Designing a nanobody against a DUF1844 domain-containing protein

The site on this DUF1844 domain-containing protein from a Planctomycetaceae bacterium mixes greasy and polar chemistry. Its helices set aliphatic side chains among glutamates, amides and hydroxyls, next to a mostly hydrophobic loop. A binder has to cover the nonpolar surface without leaving buried polar groups short of partners.

Target sequence: MTDETQPTSSEGADEAEARRRDLENLPPPRFETLIQILSTQAVVALGMVPGPNGEVTREMPLARHFIDLLAILEEKTKGNRTPEENRNIDTALHELRIAFTHTSNQLKK

Starting nanobody (VHH): QVQLVETGGGLVQPGGSLRLSCTASGFISDFSIMTWYRQAPGKQRELVAVIFGDGGITNYTDSVRGRFTISRDNTKNMVYLQMNSLKPEDTAVYYCNVLASKSWGQGTQVTVSS

Structure prediction before any mutation:
């Protein structure tokens, strides 16, 4: 005898509620938010911090890709940034390029 | 160029705890990659922990995972390393740095000994 009614998983309900709270608390749409999105993905791809699944992986072509995307953002917005925005994107690019070089040197051993 | 000063080191018994502090002379951007390194006598400097972003995205070398916690306090412009369950092999000079920096501070000595 099989129960025709299947209860909804408590994990599904918890995920839906967590998603609803995330959507209610989105970060402000600022230039720095764009930098953070690209920078975080580069740092994850460098294997410096865990990705969304909690695993640490190193994917150097992907890290290069996100750094290059951030470089395009910097180039396409030249002359249309505040001084603070200039410092933030310059810092992000500088840090990520150094991190890429350090990681590459470790791999060449 | 941000100047970084490490404090909080000392002599501690195995199983003990220490909290290291890193004080910056200027603002540390949320887009800086903040690190703790250590160097034991006769060894190369090794990465211990990293923190990135204003949400505290962190990672650790395997030998300290679960025992050490890196954190930052944006209001005080400080970075911390909480070290628990210390072992003799954690004996080293500990350095805080911004990843892109080319200069190192004096560090702070941590000695774990019976």
């Amino acid at each position: 005898m099989t129960d025709e009614t299947q209860p909804t998983s408590s994990e599904g309900a918890d995920e839906a509620e967590a998603r609803r709270r995330d959507l209610e608390n989105l970060p402000p749409p600022r230039f720095e938010t764009l930098i953070q999105i690209l920078s975080t993905q580069a740092v994850v791809a460098l294997g410096m911090v865990p990705g969304p699944n909690g695993e640490v992986t190193r994917e150097m072509p992907l890290a290069r890709h996100f750094i290059d995307l951030l470089a395009i953002l910097e180039e396409k917005t030249k002359g249309n940034r505040t001084p603070e925005e200039n410092r933030n994107i310059d810092t992000a690019l500088h840090e990520l390029r150094i991190a890429f070089t350090h990681t590459s040197n470790q791999l060449k051993k | 160029q941000v100047q970084l000063v490490e404090t909080g080191g000392g002599l501690v018994q195995p199983g003990g705890s220490l909290r290291l502090s890193c004080t910056a002379s200027g603002f540390i951007s949320d887009f800086s990659i903040m690190t703790w390194y250590r160097q034991a006598p006769g060894k190369q400097r090794e990465l211990v922990a990293v923190i990135f972003g204003d949400g505290g995205i962190t990672n650790y070398t395997d030998s300290v995972r679960g025992r050490f916690t890196i954190s930052r306090d944006n209001t005080k412009n400080m970075v911390y390393l909480q070290m628990n369950s210390l072992k003799p092999e954690d004996t080293a000079v500990y350095y805080c740095n911004v990843l892109a920096s080319k200069s190192w501070g004096q560090g702070t000595q941590v000695t774990v000994s019976s």

Numbering is sequential along each chain rather than by an antibody scheme. All structures and binding effects here are model predictions, not experimental results.

At the start, the binder's CDR1 lies on the helices: S29 meets target T91, F31 meets target E32, I35, Q36, N88 and A92, and I33 meets target M48 and E95. CDR2 spans the helix carrying target S39, T40 and V43 and the loop at target M48, V49 and P50. CDR3 reaches target M48, E95, I98 and A99. Every mutation is in the binder, and each trial is compared with the baseline, the best design up to that point.

Trial 1 makes I33L, which is predicted to bind far worse. I33 in CDR1 rests against target M48 and E95, and its backbone hydrogen-bonds to E95. The leucine variant cannot be placed reliably on the target. Since the two side chains are isomers, the position probably depends on shape as well as hydrophobicity.

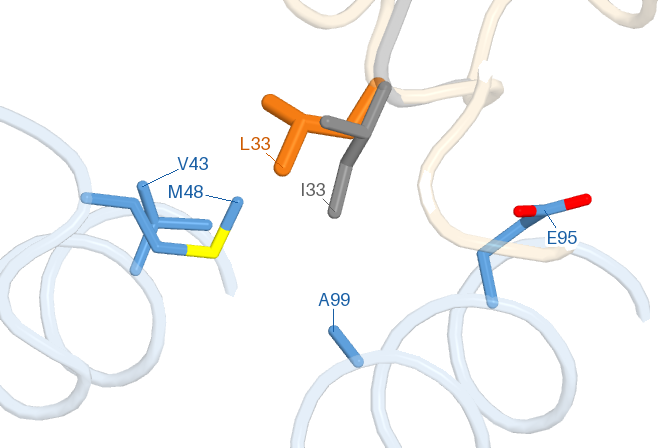
Binder mutation I33L near target V43, M48, E95 and A99, with the old side chain gray, the new one orange and target residues blue. The close-ups each come from a single predicted structure, whose polar contacts are dashed; a bond that most other predictions lack is treated as absent in the text.

Trial 2 combines F52Y and L99F, and the result is expected to be a much weaker binder. F52 in CDR2 covers target S39, T40 and V43, while L99 in CDR3 touches target M48 and A99. Both mutations add bulk, but with no dependable model of the complex, the loss cannot be assigned to either.

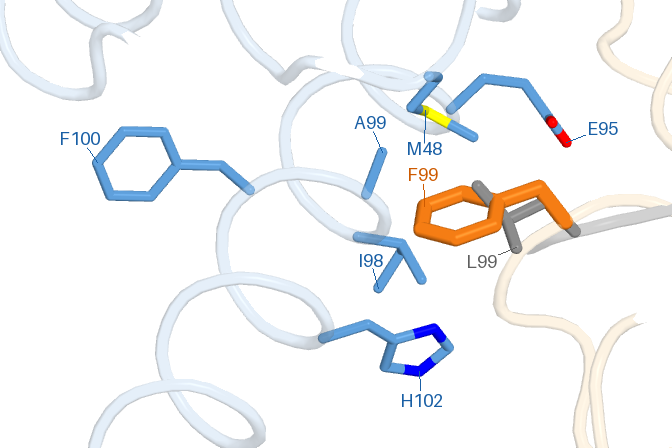
L99F, overlaid on the baseline pose, with target M48, E95, I98, A99 and H102.

In trial 3, F52N alone is far inferior by the score, and no convincing pose emerges. A small amide replaces the ring that lies across target S39, T40 and V43. Asparagine could in principle pair with the hydroxyls there, but it likely leaves too much of the patch uncovered.

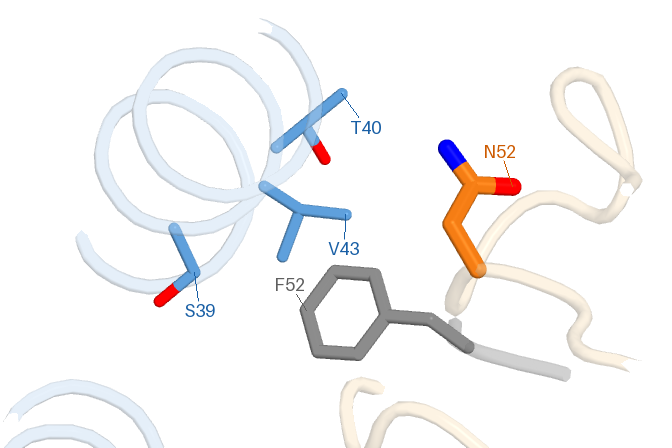
F52N beside target S39, T40 and V43.

Trial 4 pairs S29L with N59M and is predicted to bind much worse. S29 in CDR1 touches target T91. N59 in CDR2 lies along target M48, V49 and P50 and hydrogen-bonds to the M48 backbone. Both polar side chains become greasy ones, and methionine cannot donate that bond, but the placement is uncertain and the two effects are not separated.

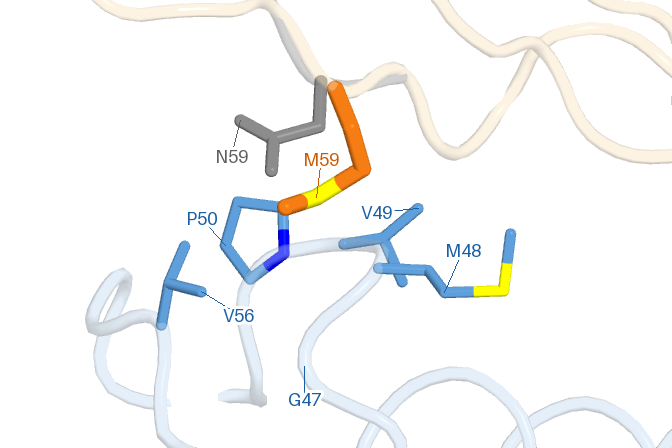
N59M, overlaid on the baseline pose, with target G47, M48, V49, P50 and V56.

Trial 5 tests S29L by itself, which is also expected to be a far weaker binder. The serine sits against target T91, near the polar R87 and N88, where leucine may be too large or too nonpolar. The variant has no reliable pose. S29L is thus enough for a loss like that of trial 4, leaving the effect of N59M unknown.

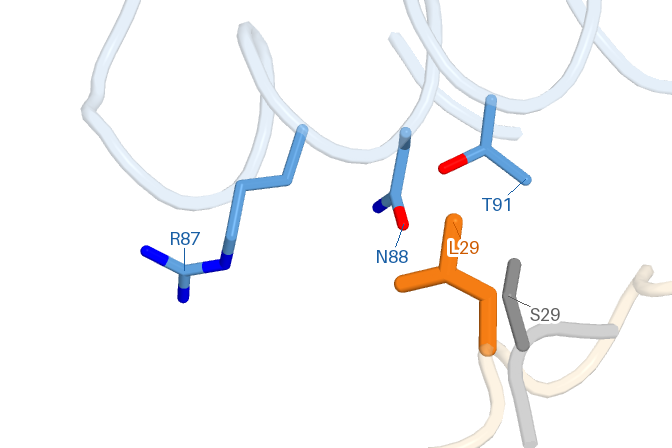
S29L, overlaid on the baseline pose, with target R87, N88 and T91.

With T58P, trial 6 is far inferior by the score. T58 in CDR2 only grazes target V49 and P50, so its contacts do not explain why the pose becomes uncertain. Proline removes a backbone NH and restricts the chain, which could displace the neighboring binder residues I57 and N59 from the target loop.

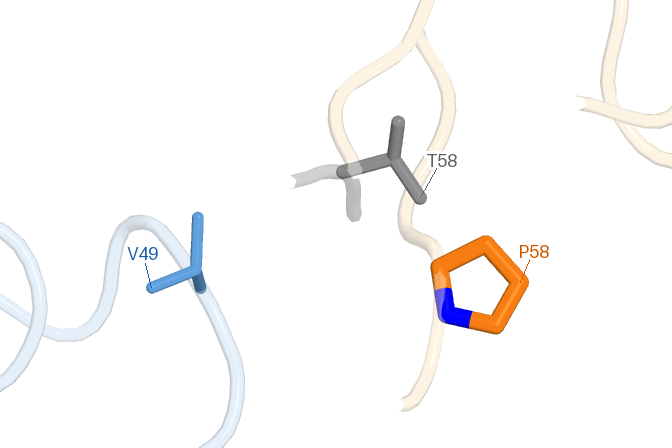
T58P next to target V49.

Trial 7 makes F52I and A100G together, and the pair is predicted to bind far worse, without a trustworthy pose. Isoleucine lacks the flat ring that covers target S39, T40 and V43. Glycine removes the methyl group that meets target E95 and I98, and may loosen CDR3. Either or both could be responsible.

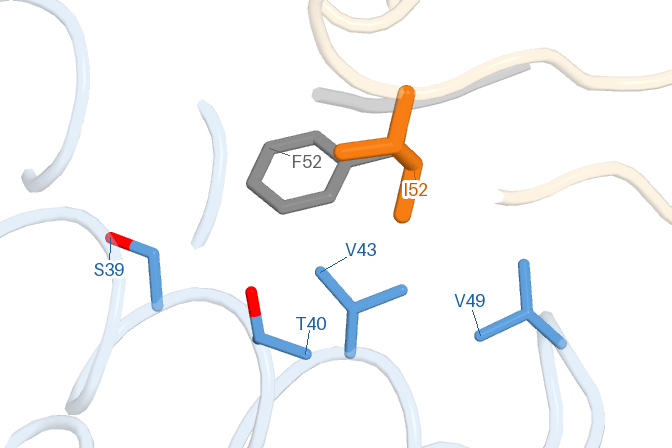
F52I, overlaid on the baseline pose, with target S39, T40, V43 and V49.

Trial 8, L99T, is about level with the baseline by the score. Leucine touches target M48 and A99. Threonine keeps A99, trades M48 for I98 and hydrogen-bonds through its backbone to target E95, while binder A100 loses its contact with I98. The gains and losses appear to cancel, and the mutation is not kept.

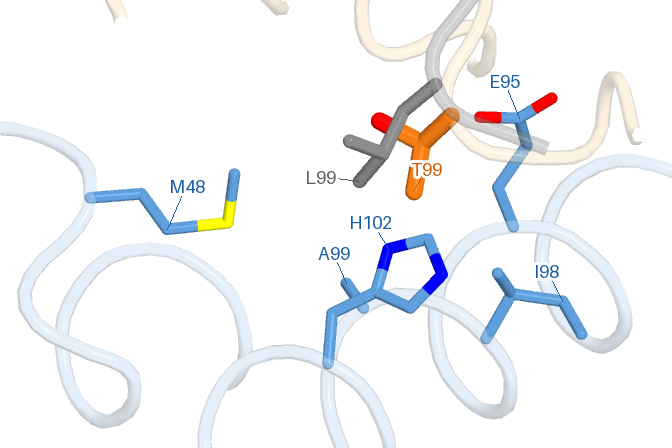
L99T among target M48, E95, I98, A99 and H102.

F31D, in trial 9, is expected to be a much weaker binder. F31 bridges two target helices, touching E32, I35 and Q36 on one and N88 and A92 on the other. Aspartate gives up that broad surface and brings a negative charge near target E32, which plausibly explains why the variant finds no settled position.

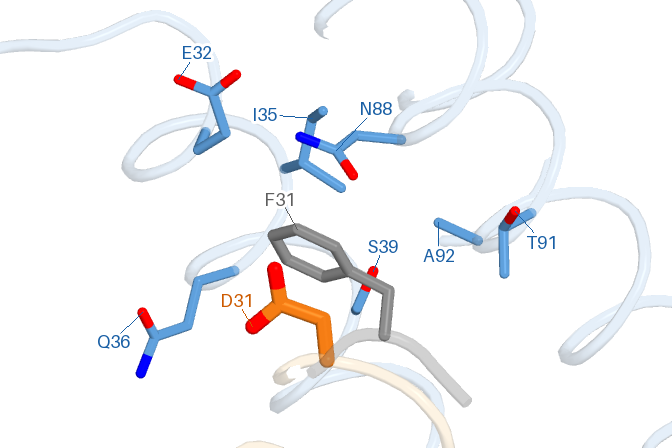
F31D, overlaid on the baseline pose, with target E32, I35, Q36, N88 and A92.

Trial 10 tries I33W, and it too is predicted to bind far worse. The indole is much larger than the isoleucine lodged against target M48 and E95, and the model cannot dock the variant with confidence. Taken with I33L, this suggests a close fit that tolerates neither different branching nor extra volume.

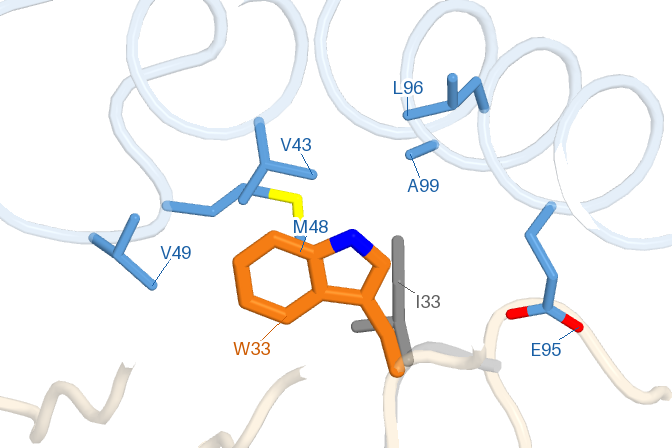
I33W, overlaid on the baseline pose, with target V43, M48, V49, E95 and A99.

In trial 11, N59D is inferior by the score, though less severely than the earlier losses. Aspartate has nearly the shape of asparagine but lacks its NH2. If that group donates the hydrogen bond to the target M48 backbone, a carboxylate cannot replace it. No reliable pose is available to check this.

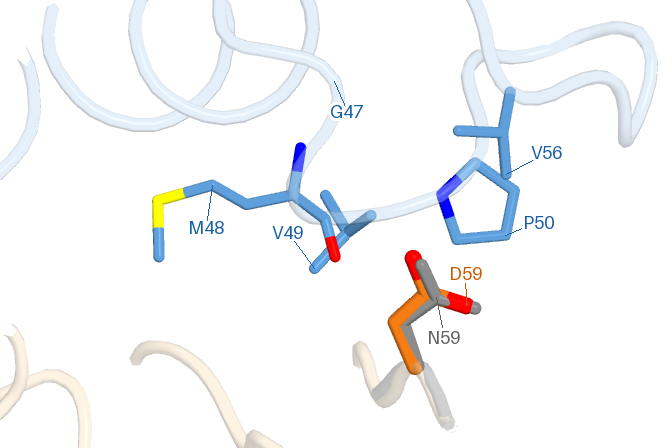
N59D, overlaid on the baseline pose, with target G47, M48, V49 and P50.

Trial 12 introduces S101N, which is predicted to bind better and becomes the baseline. Neither serine nor asparagine at this CDR3 position keeps a steady contact with the target, so the contacts do not explain the gain. An indirect effect on the shape of CDR3 is possible.

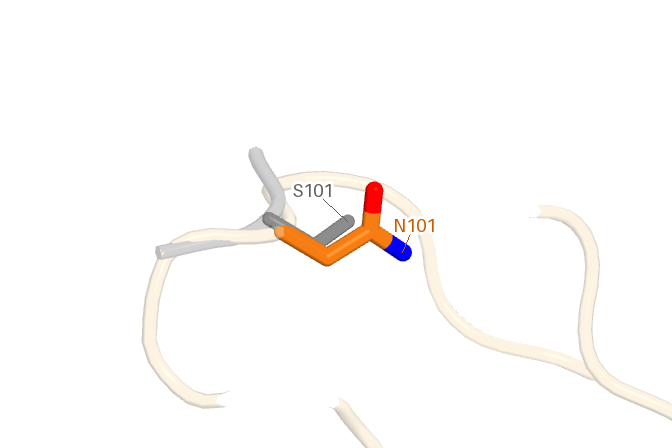
S101N, with no target residue near enough to be drawn.

Trial 13 makes F52L, and the design is expected to be a far weaker binder, again with no secure pose. Leucine keeps a hydrophobic side chain facing target S39, T40 and V43, so greasiness alone seems insufficient. Together with F52N, this points to a need for the reach or flat face of a ring.

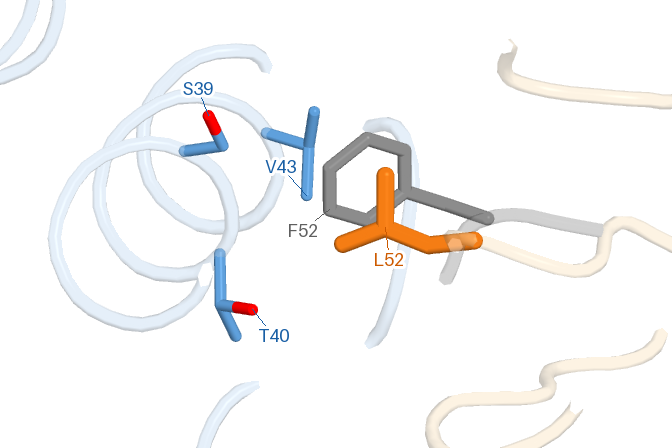
F52L beside target S39, T40 and V43.

L99F on its own, in trial 14, is superior by the score. In the current baseline, binder L99 touches only target A99. Phenylalanine keeps that contact and extends to target M48, I98 and H102, apparently filling a largely nonpolar space that neither leucine nor threonine fully covers. It is carried forward with S101N.

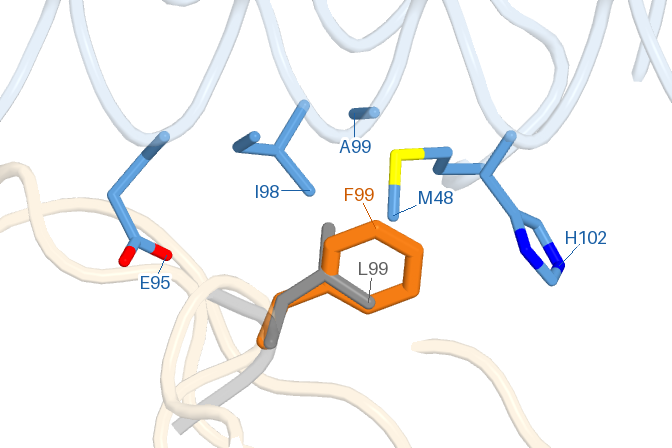
L99F among target M48, E95, I98, A99 and H102.

Trial 15 combines F52Y and D54E in CDR2, and the design is predicted to bind far better. Tyrosine keeps a ring against target S39 and V43, loses the contact with T40 and adds a hydrogen bond to S39. Where binder D54 only brushes target Q36, E54 hydrogen-bonds to it through its own backbone. Binder S29 also gains a hydrogen bond to target N88. Both mutations enter the baseline, and neither can be credited alone. F52Y and L99F fare badly together in trial 2, without S101N and D54E, so their effect evidently depends on the surrounding sequence.

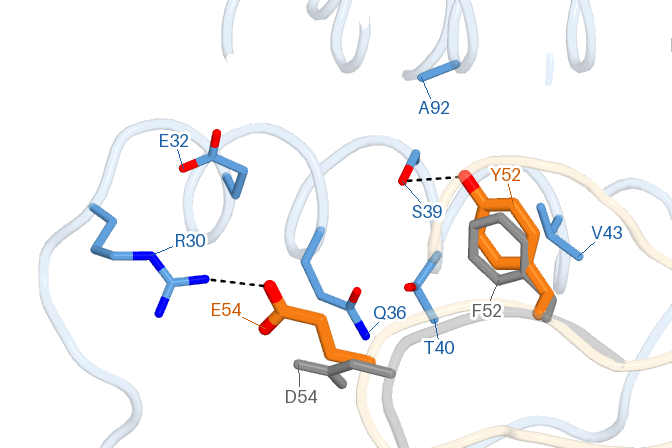
F52Y and D54E with target E32, Q36, S39, T40 and V43.

Trial 16 makes Y52S and A100L, giving what is expected to be a much weaker binder. Serine keeps a hydroxyl but removes the ring that meets target S39 and V43. A100 sits against target E95 and I98, with a backbone hydrogen bond to E95, and leucine may crowd it. The pose is too uncertain to divide the blame.

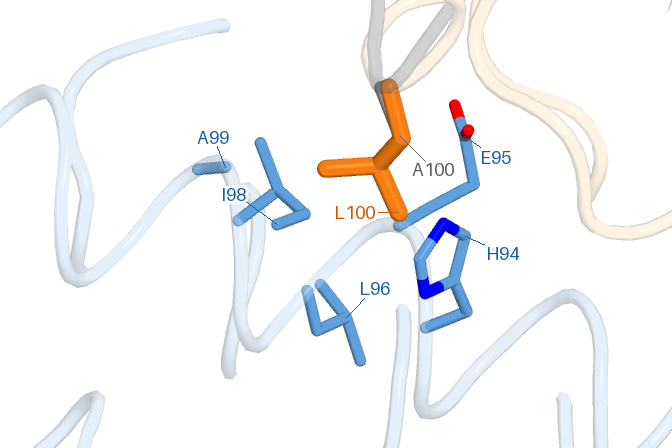
A100L, overlaid on the baseline pose, with target H94, E95, I98 and A99.

In trial 17, V50I with N59K is far inferior by the score. Binder position 50 in CDR2 makes only glancing contact with target M48 and V49, before and after. K59 hydrogen-bonds to the backbone of target G47 instead of M48, and lies against M48 and V49 rather than V49 and P50. Elsewhere, binder S29 and A100 lose their hydrogen bonds to target N88 and E95, and binder F99 leaves target I98. The whole nanobody may have shifted, though neither mutation is isolated as the cause.

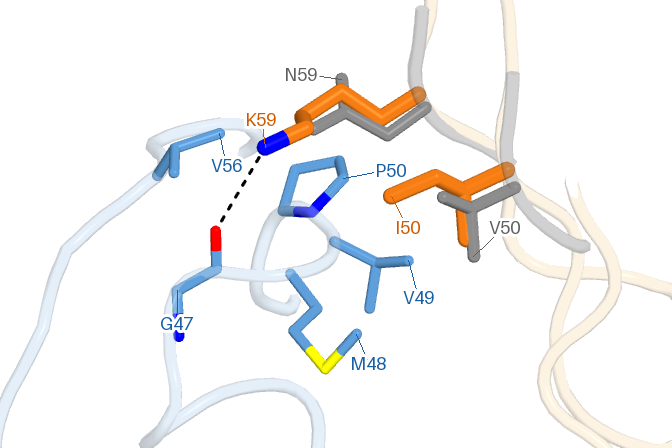
N59K and V50I with target G47, M48, V49, P50 and V56.

Trial 18, S32D, is predicted to bind far worse and yields no dependable pose. Binder S32 in CDR1 makes only slight contact with target T91 and E95. Aspartate would put a negative charge near E95, so repulsion is a reasonable guess.

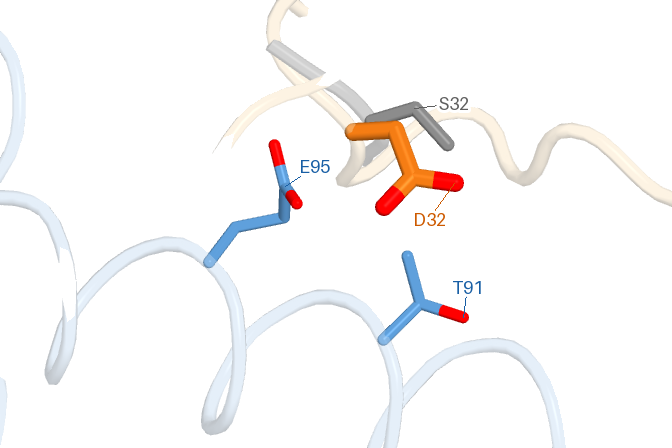
S32D, overlaid on the baseline pose, with target T91 and E95.

The best design overall is that of trial 15, carrying F52Y, D54E, L99F and S101N. It is predicted to bind far better than the start, and its interface is modelled with confidence.

Final sequence: QVQLVETGGGLVQPGGSLRLSCTASGFISDFSIMTWYRQAPGKQRELVAVIYGEGGITNYTDSVRGRFTISRDNTKNMVYLQMNSLKPEDTAVYYCNVFANKSWGQGTQVTVSS

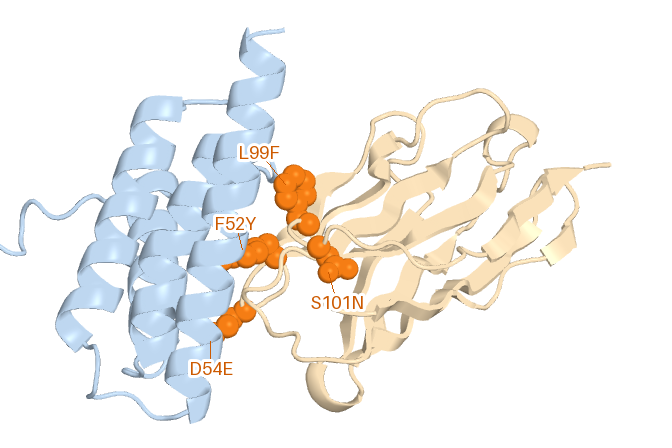
The whole final complex, with the target pale blue, the binder pale orange and the side chains that differ from the start as orange spheres.

Against this target, the predictions favor aromatic rings at three binder positions: F31 across the helices at target I35 and A92, Y52 over target S39 and V43, and F99 against target M48, I98, A99 and H102. Position 99 is the most forgiving of these. Between them, position 33 favors isoleucine against target M48 and E95. Around the edge, binder F27 meets target R87 and binder I57 meets target V49.

Hydrogen bonds complete the modelled interface. They run from binder S29 to target N88, from Y52 to target S39, from N59 to the target M48 backbone, and from the binder backbone to target E95 (at I33 and A100) and Q36 (at E54). Y52 and E54 are supported only as a pair, N101 helps for reasons the contacts do not show, and A100 is never mutated alone.

The predictions disfavor non-aromatic residues at binder position 52, leucine or tryptophan at 33, leucine at 29 and proline at 58. They also argue against aspartate at 31 and 32, near the target's glutamates, and at 59, where a neutral amide appears to suit the backbone of the target loop.